# Fitting a helical minibinder to a DUF779 protein

This site on a bacterial DUF779 domain-containing protein mixes aromatic and aliphatic side chains with charged groups and exposed backbone. A binder has to cover the greasy parts without leaving polar atoms cut off from both water and partners.

Target sequence: MVETLSILKPGPIEEFPDLVYVLKHPGTGRYGCFCHDGVHGLACFSTEGGAFRFSEWIDLSGMQSLEMSFDEAREVAKGRPMPVVALMLLDSIREPKVHFVR

Starting binder, 68 residues: NLEKEKEMYMKEVKKIIPKRPGAKAILKLFESLLSTAIFMGISLKRVYKSFLKALDELAKELEREANN

In silico complex, binder last:
Amino acid sequence: MVETLSILKPGPIEEFPDLVYVLKHPGTGRYGCFCHDGVHGLACFSTEGGAFRFSEWIDLSGMQSLEMSFDEAREVAKGRPMPVVALMLLDSIREPKVHFVR
Amino acid sequence: NLEKEKEMYMKEVKKIIPKRPGAKAILKLFESLLSTAIFMGISLKRVYKSFLKALDELAKELEREANN
């Protein structure tokens, strides 16, 4: 039926939630990033708990979680200097979801 | 220099991780965390120690993902 055609056009919005959490250091203004398979991206999470879990793994003390829309996160990532080229949804440890912004 | 330090920690984690279905994914995650640390200027030693503390929970998380 119509739903069977969804595999023909997977969109980035369908893979990312409308609201995400990112990590930001309030003193320096730096955002939490992730380097995976040579790609640098803005680290995003669907939950605040996921963001705190990531911060514990990489020892990102002093970071605050910020809730923002997917569109706002895209603009944040676009404003980062190279080599940041993407958003990365890190809800899955095995397979980060990647949305390129450049 | 930092790349040599990263290789050292990768070898250490390989020695510690028990042989199990999620070991390859755990090692790939750890490499990504170390690469992120180099980019962000975070101590690789601190990332390694934090990762070791989290290792049990990470293995459980990977087990849940494999079952989904």

Every structure and verdict here comes from computed predictions of the interface, not from measurements of binding. Each variant is compared with the working design, the best one so far, and all swaps are in the binder.

## Leu62 to Ile

Q: Does moving a side-chain branch in helix 3 matter?

A: Leu62 to Ile is predicted to be neutral, and the start remains the working design. Neither version has a reliable placement on the target, so contacts cannot be compared.

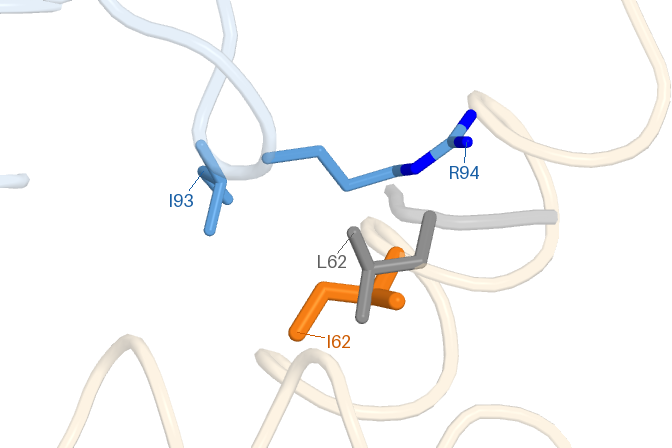
Leu62 to Ile near target Ile93 and Arg94, with the old side chain gray, the new one orange and target residues blue. Dashes in these pictures mark polar contacts in a single prediction; the discussion ignores those that don't recur across predictions.

## Leu33 to Glu

Q: What does a negative charge do here in helix 2?

A: Leu33 to Glu is expected to hurt and is dropped. Losing hydrophobic surface may be the cause, but neither design docks clearly enough to tell.

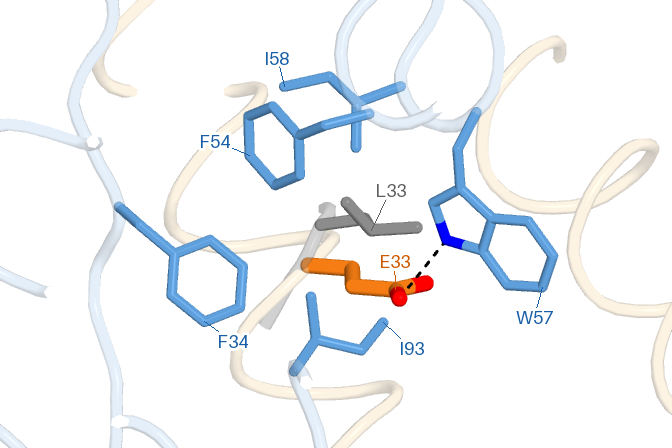
Leu33 to Glu with target Phe34, Phe54, Trp57, Ile58 and Ile93.

## Ser35 to Ala and Ala54 to Leu

Q: What if helices 2 and 3 both become more hydrophobic?

A: Ser35 to Ala with Ala54 to Leu is computed to make little difference, and neither is kept. The binder's placement stays uncertain.

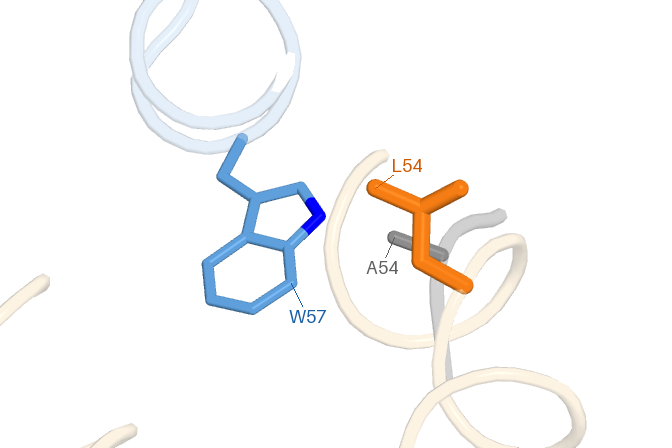
Ala54 to Leu beside target Trp57.

## Leu58 to Ile

Q: How does leucine's isomer fare at position 58?

A: Leu58 to Ile is expected to help and enters the working design. The model now places the binder confidently, with Ile58 of helix 3 against target Trp57. Branching nearer the backbone may fit the indole ring better.

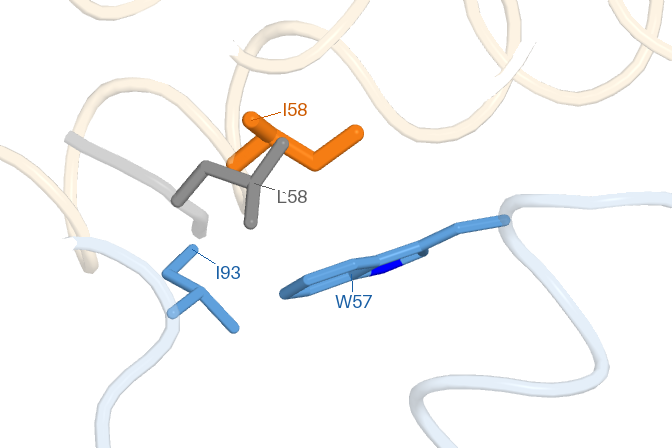
Leu58 to Ile with target Trp57 and Ile93.

## Ser50 to Thr and Glu65 to Gln

Q: What follows when helix 3 gains a methyl group and loses a charge?

A: Ser50 to Thr with Glu65 to Gln is predicted to be tolerated, but is not adopted. Either residue at 50 only grazes target Glu56 and Trp57. Glu65 hydrogen-bonds to target Ser92 and the backbone of Ile93 and Arg94, whereas Gln65 holds no lasting contact. The binder shifts, and new packing, including its Leu33 against target Trp57, may offset the losses.

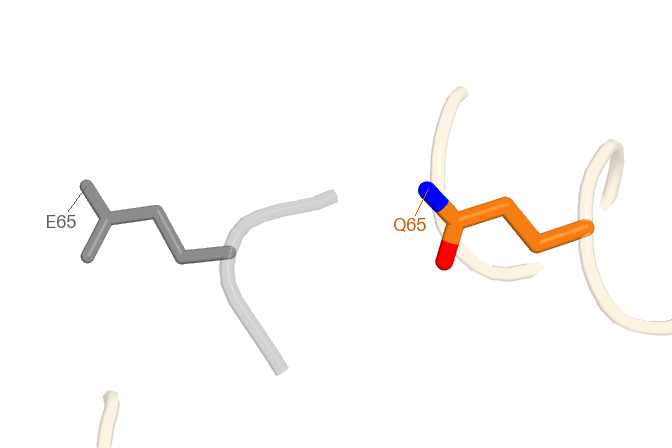
Glu65 to Gln, with the old binder laid onto the new pose and no target residue near enough to draw.

## Glu65 to Ile

Q: How does a nonpolar side chain do at the same position?

A: Glu65 to Ile is computed to be unfavorable, so glutamate stays. Isoleucine's side chain cannot hydrogen-bond to the target loop, and the docking becomes uncertain. Since glutamine is tolerated without those bonds, polarity may matter more than the bonds themselves.

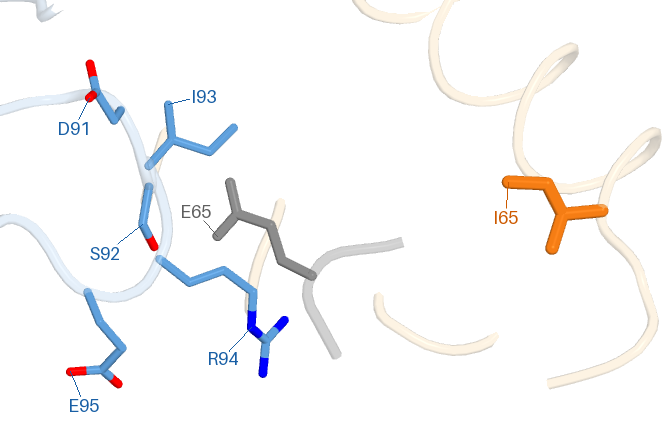
Glu65 to Ile, laid onto the earlier pose, near target Ser92, Ile93 and Arg94.

## Leu62 to Glu

Q: What happens with an acid next to target Arg94?

A: The prediction for Leu62 to Glu is damaging, and it is set aside. Leu62 rests against target Ile93 and Arg94, while the variant finds no dependable placement. This spot probably calls for nonpolar packing despite the nearby positive charge.

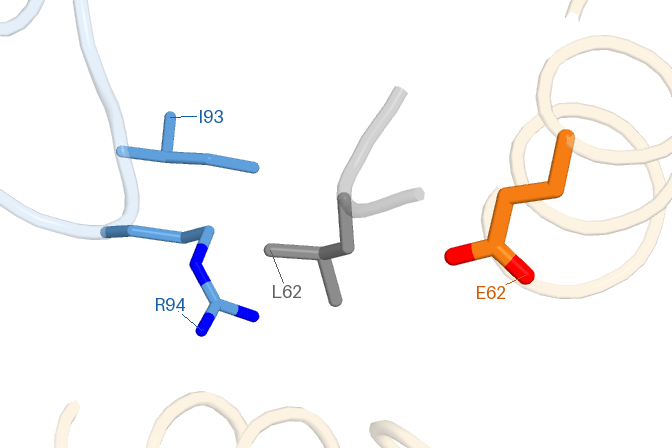
Leu62 to Glu, laid onto the earlier pose, beside target Ile93 and Arg94.

## Val47 to Leu

Q: Does an extra carbon early in helix 3 change anything?

A: Val47 to Leu is predicted to be neutral, so valine remains. Both residues lean on target Ile58, suggesting that either size serves.

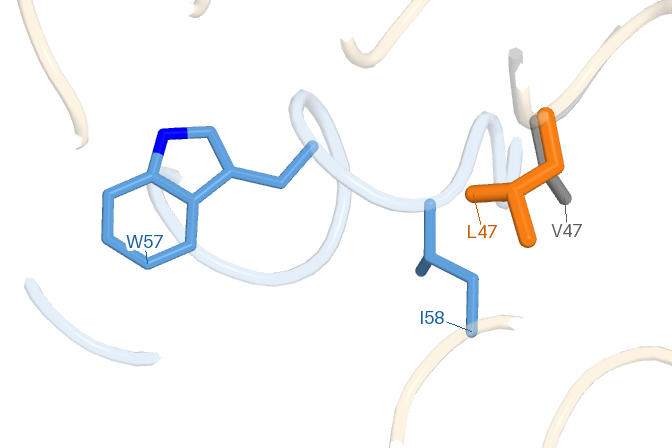
Val47 to Leu with target Trp57 and Ile58.

## Phe39 to Pro

Q: What comes of trading an aromatic ring for proline?

A: Phe39 to Pro is expected to hurt badly and is rejected. Phe39 nestles against target Cys33, His40, Pro83 and Val84, but with proline no clear binding arrangement emerges. Proline lacks both that broad surface and a backbone NH, so it likely costs packing and disturbs helix 2.

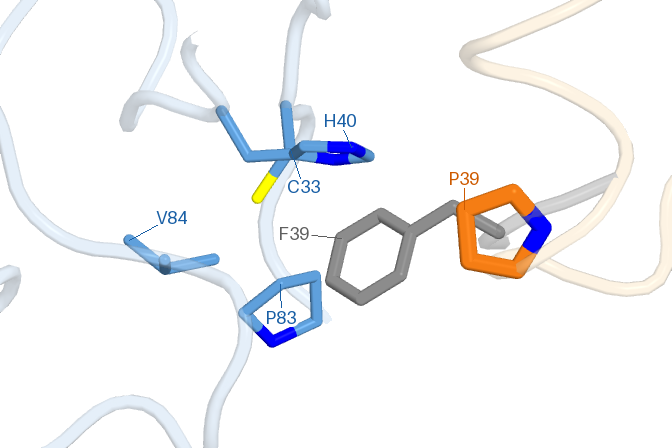
Phe39 to Pro among target Cys33, His40, Pro83 and Val84.

## Ala54 to His

Q: How does a polar ring compare with a methyl group?

A: Ala54 to His is computed to be favorable and is carried forward. Alanine meets only target Trp57, while histidine also reaches Glu56. Binder Ser50 gains hydrogen bonds to the backbone of both, although some helix 2 packing is lost. The ring may seat helix 3 more snugly. The earlier leucine, paired with another swap in a poorly placed binder, offers no clean comparison.

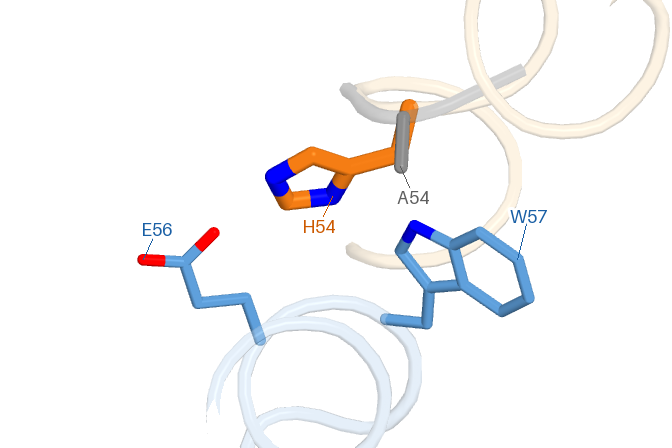
Ala54 to His beside target Glu56 and Trp57.

## Thr36 to Leu

Q: What if a larger, greasier residue replaces this helix 2 threonine?

A: Thr36 to Leu is predicted to be severely damaging, and threonine stays. Thr36 touches target Phe34 and hydrogen-bonds to the backbone of Cys35, whereas leucine only lies against Cys33. The added bulk probably covers a strand's polar backbone without giving it a partner.

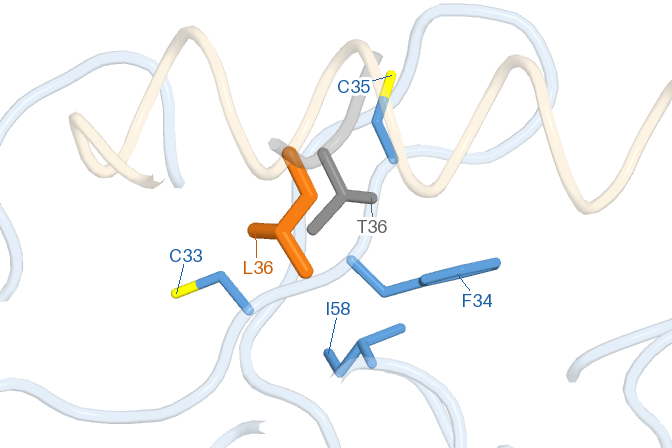
Thr36 to Leu with target Cys33, Phe34, Cys35 and Ile58.

## Ser50 to Asn

Q: How does an amide compare with this hydroxyl?

A: No real change is computed for Ser50 to Asn, so serine remains. Serine bonds to the backbone of target Glu56 and Trp57. Asparagine retains the Glu56 bond and touches target Asp59 in place of Ile58, apparently an even trade.

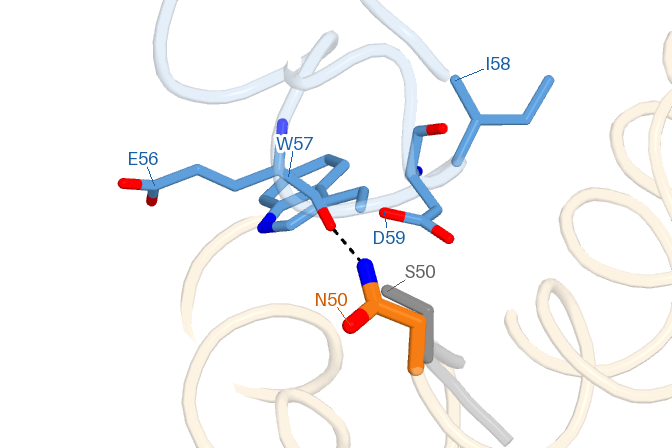
Ser50 to Asn with target Glu56, Trp57, Ile58 and Asp59.

## Ile17 to Val and Ser50 to Asn

Q: What if that swap comes with a smaller loop residue?

A: Ile17 to Val with Ser50 to Asn is predicted to be tolerated, leaving the working design unchanged. Neither residue at 17 steadily engages the target. Asn50 touches target Asp59 but makes no backbone bonds here, which suggests those are dispensable.

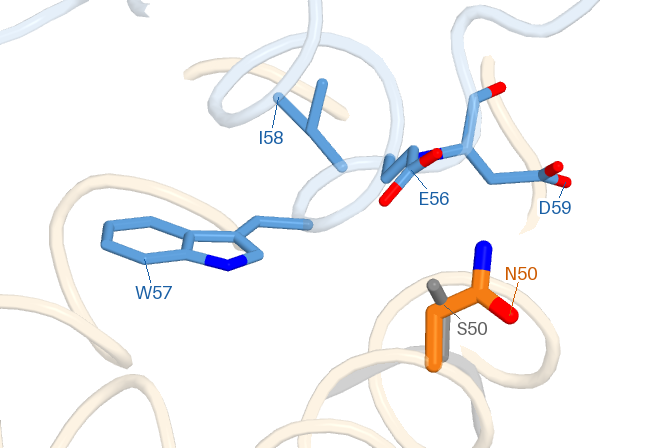
Ser50 to Asn in the paired variant, near target Glu56, Trp57, Ile58 and Asp59.

## Glu57 to Asn and Glu61 to Asp

Q: Does side-chain reach matter along this part of helix 3?

A: Glu57 to Asn with Glu61 to Asp is expected to neither help nor hurt, and is not kept. Asn57 loses touch with target Trp57, as does Asp61, which preserves the salt bridge to target Arg53. Packing gained elsewhere may compensate.

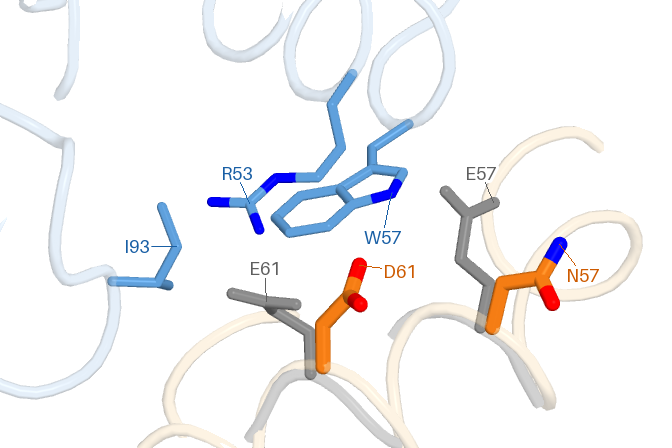
Glu57 to Asn and Glu61 to Asp with target Arg53, Trp57 and Ile93.

## Leu29 to Phe and Leu62 to Ile

Q: What if one leucine turns aromatic and another changes its branching?

A: Leu29 to Phe with Leu62 to Ile is predicted to be highly advantageous, and both join the working design. Leu29 touches only target Phe34, while Phe29 spans Phe34, Trp57 and Ile93. Ile62 keeps leucine's partners, target Ile93 and Arg94. Binder Lys28, Thr36 and Phe39 also gain packing. The ring plausibly fills out an aromatic cluster, but neither swap is tested alone in this background, so the credit belongs to the pair.

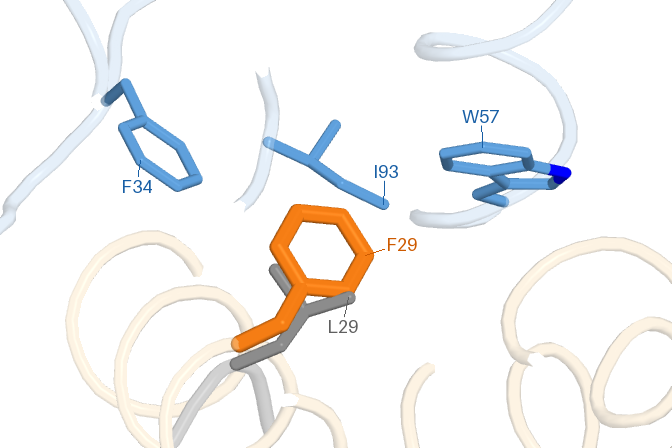
Leu29 to Phe among target Phe34, Trp57 and Ile93.

## Met40 to Asp

Q: How does a short acid fare near target Arg30?

A: Met40 to Asp is computed to be strongly unfavorable and is discarded. The backbone hydrogen bond to target Arg30 survives, but methionine's packing against Gly32, Cys33 and Leu60 vanishes. Binder Phe39 also lets go of target Cys33 and Val84. A carboxylate is probably costly to pull out of water here.

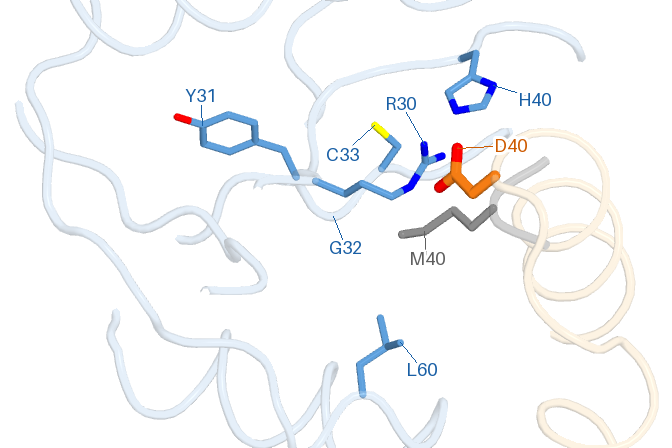
Met40 to Asp with target Arg30, Gly32, Cys33 and Leu60.

## Met40 to Val

Q: And a short hydrophobic residue in that place?

A: Met40 to Val is expected to hurt, though less than aspartate, so methionine stays. Valine keeps neither the packing nor the bond to target Arg30. Methionine's length and flexibility seem to count alongside its nonpolar character.

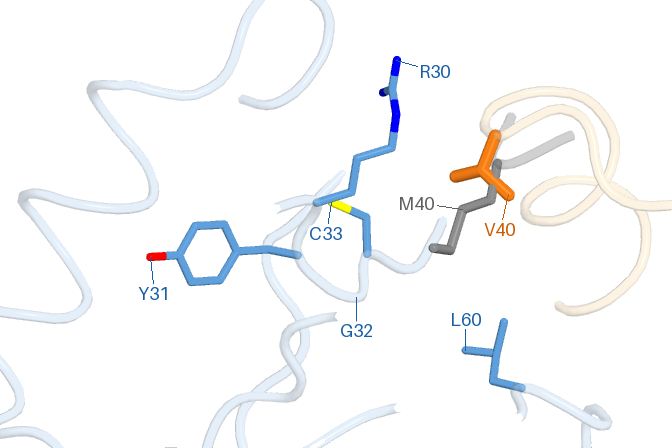
Met40 to Val with target Arg30, Gly32, Cys33 and Leu60.

## The best design and what the target favors

The overall best carries Leu29 to Phe, Ala54 to His, Leu58 to Ile and Leu62 to Ile. It is computed to be far more favorable than the start, with a confidently modelled interface.

Final sequence: NLEKEKEMYMKEVKKIIPKRPGAKAILKFFESLLSTAIFMGISLKRVYKSFLKHLDEIAKEIEREANN

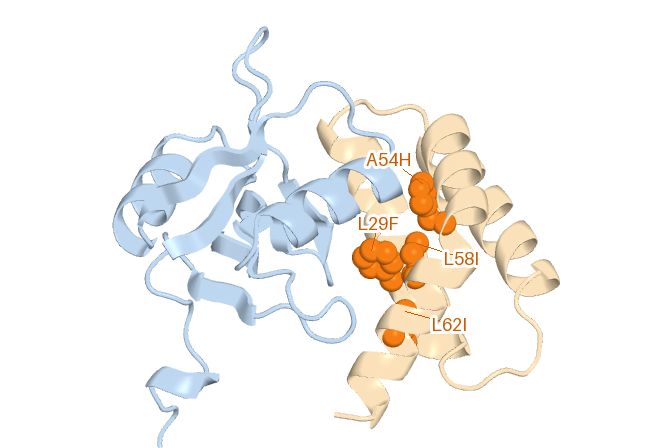
The final complex, with the target pale blue, the binder pale orange and side chains that differ from the start as orange spheres.

On binder helix 2, the predictions favor an aromatic ring at 29, alongside Ile62, reaching target Phe34, Trp57 and Ile93. They also favor hydrophobic Leu33 against target Phe54 and Ile58, a small hydrogen-bonding residue at 36, a broad ring at 39 and a long nonpolar chain at 40.

On helix 3, they favor His54 and Ile58 against target Trp57, an aliphatic residue at 62 and a polar one at 65 beside the target's Ser92 to Arg94 loop. Binder positions 47, 50, 57 and 61 accept conservative swaps. The predictions argue against acids at 33, 40 or 62, proline at 39, a short chain at 40, and greasy replacements for the polar residues at 36 and 65.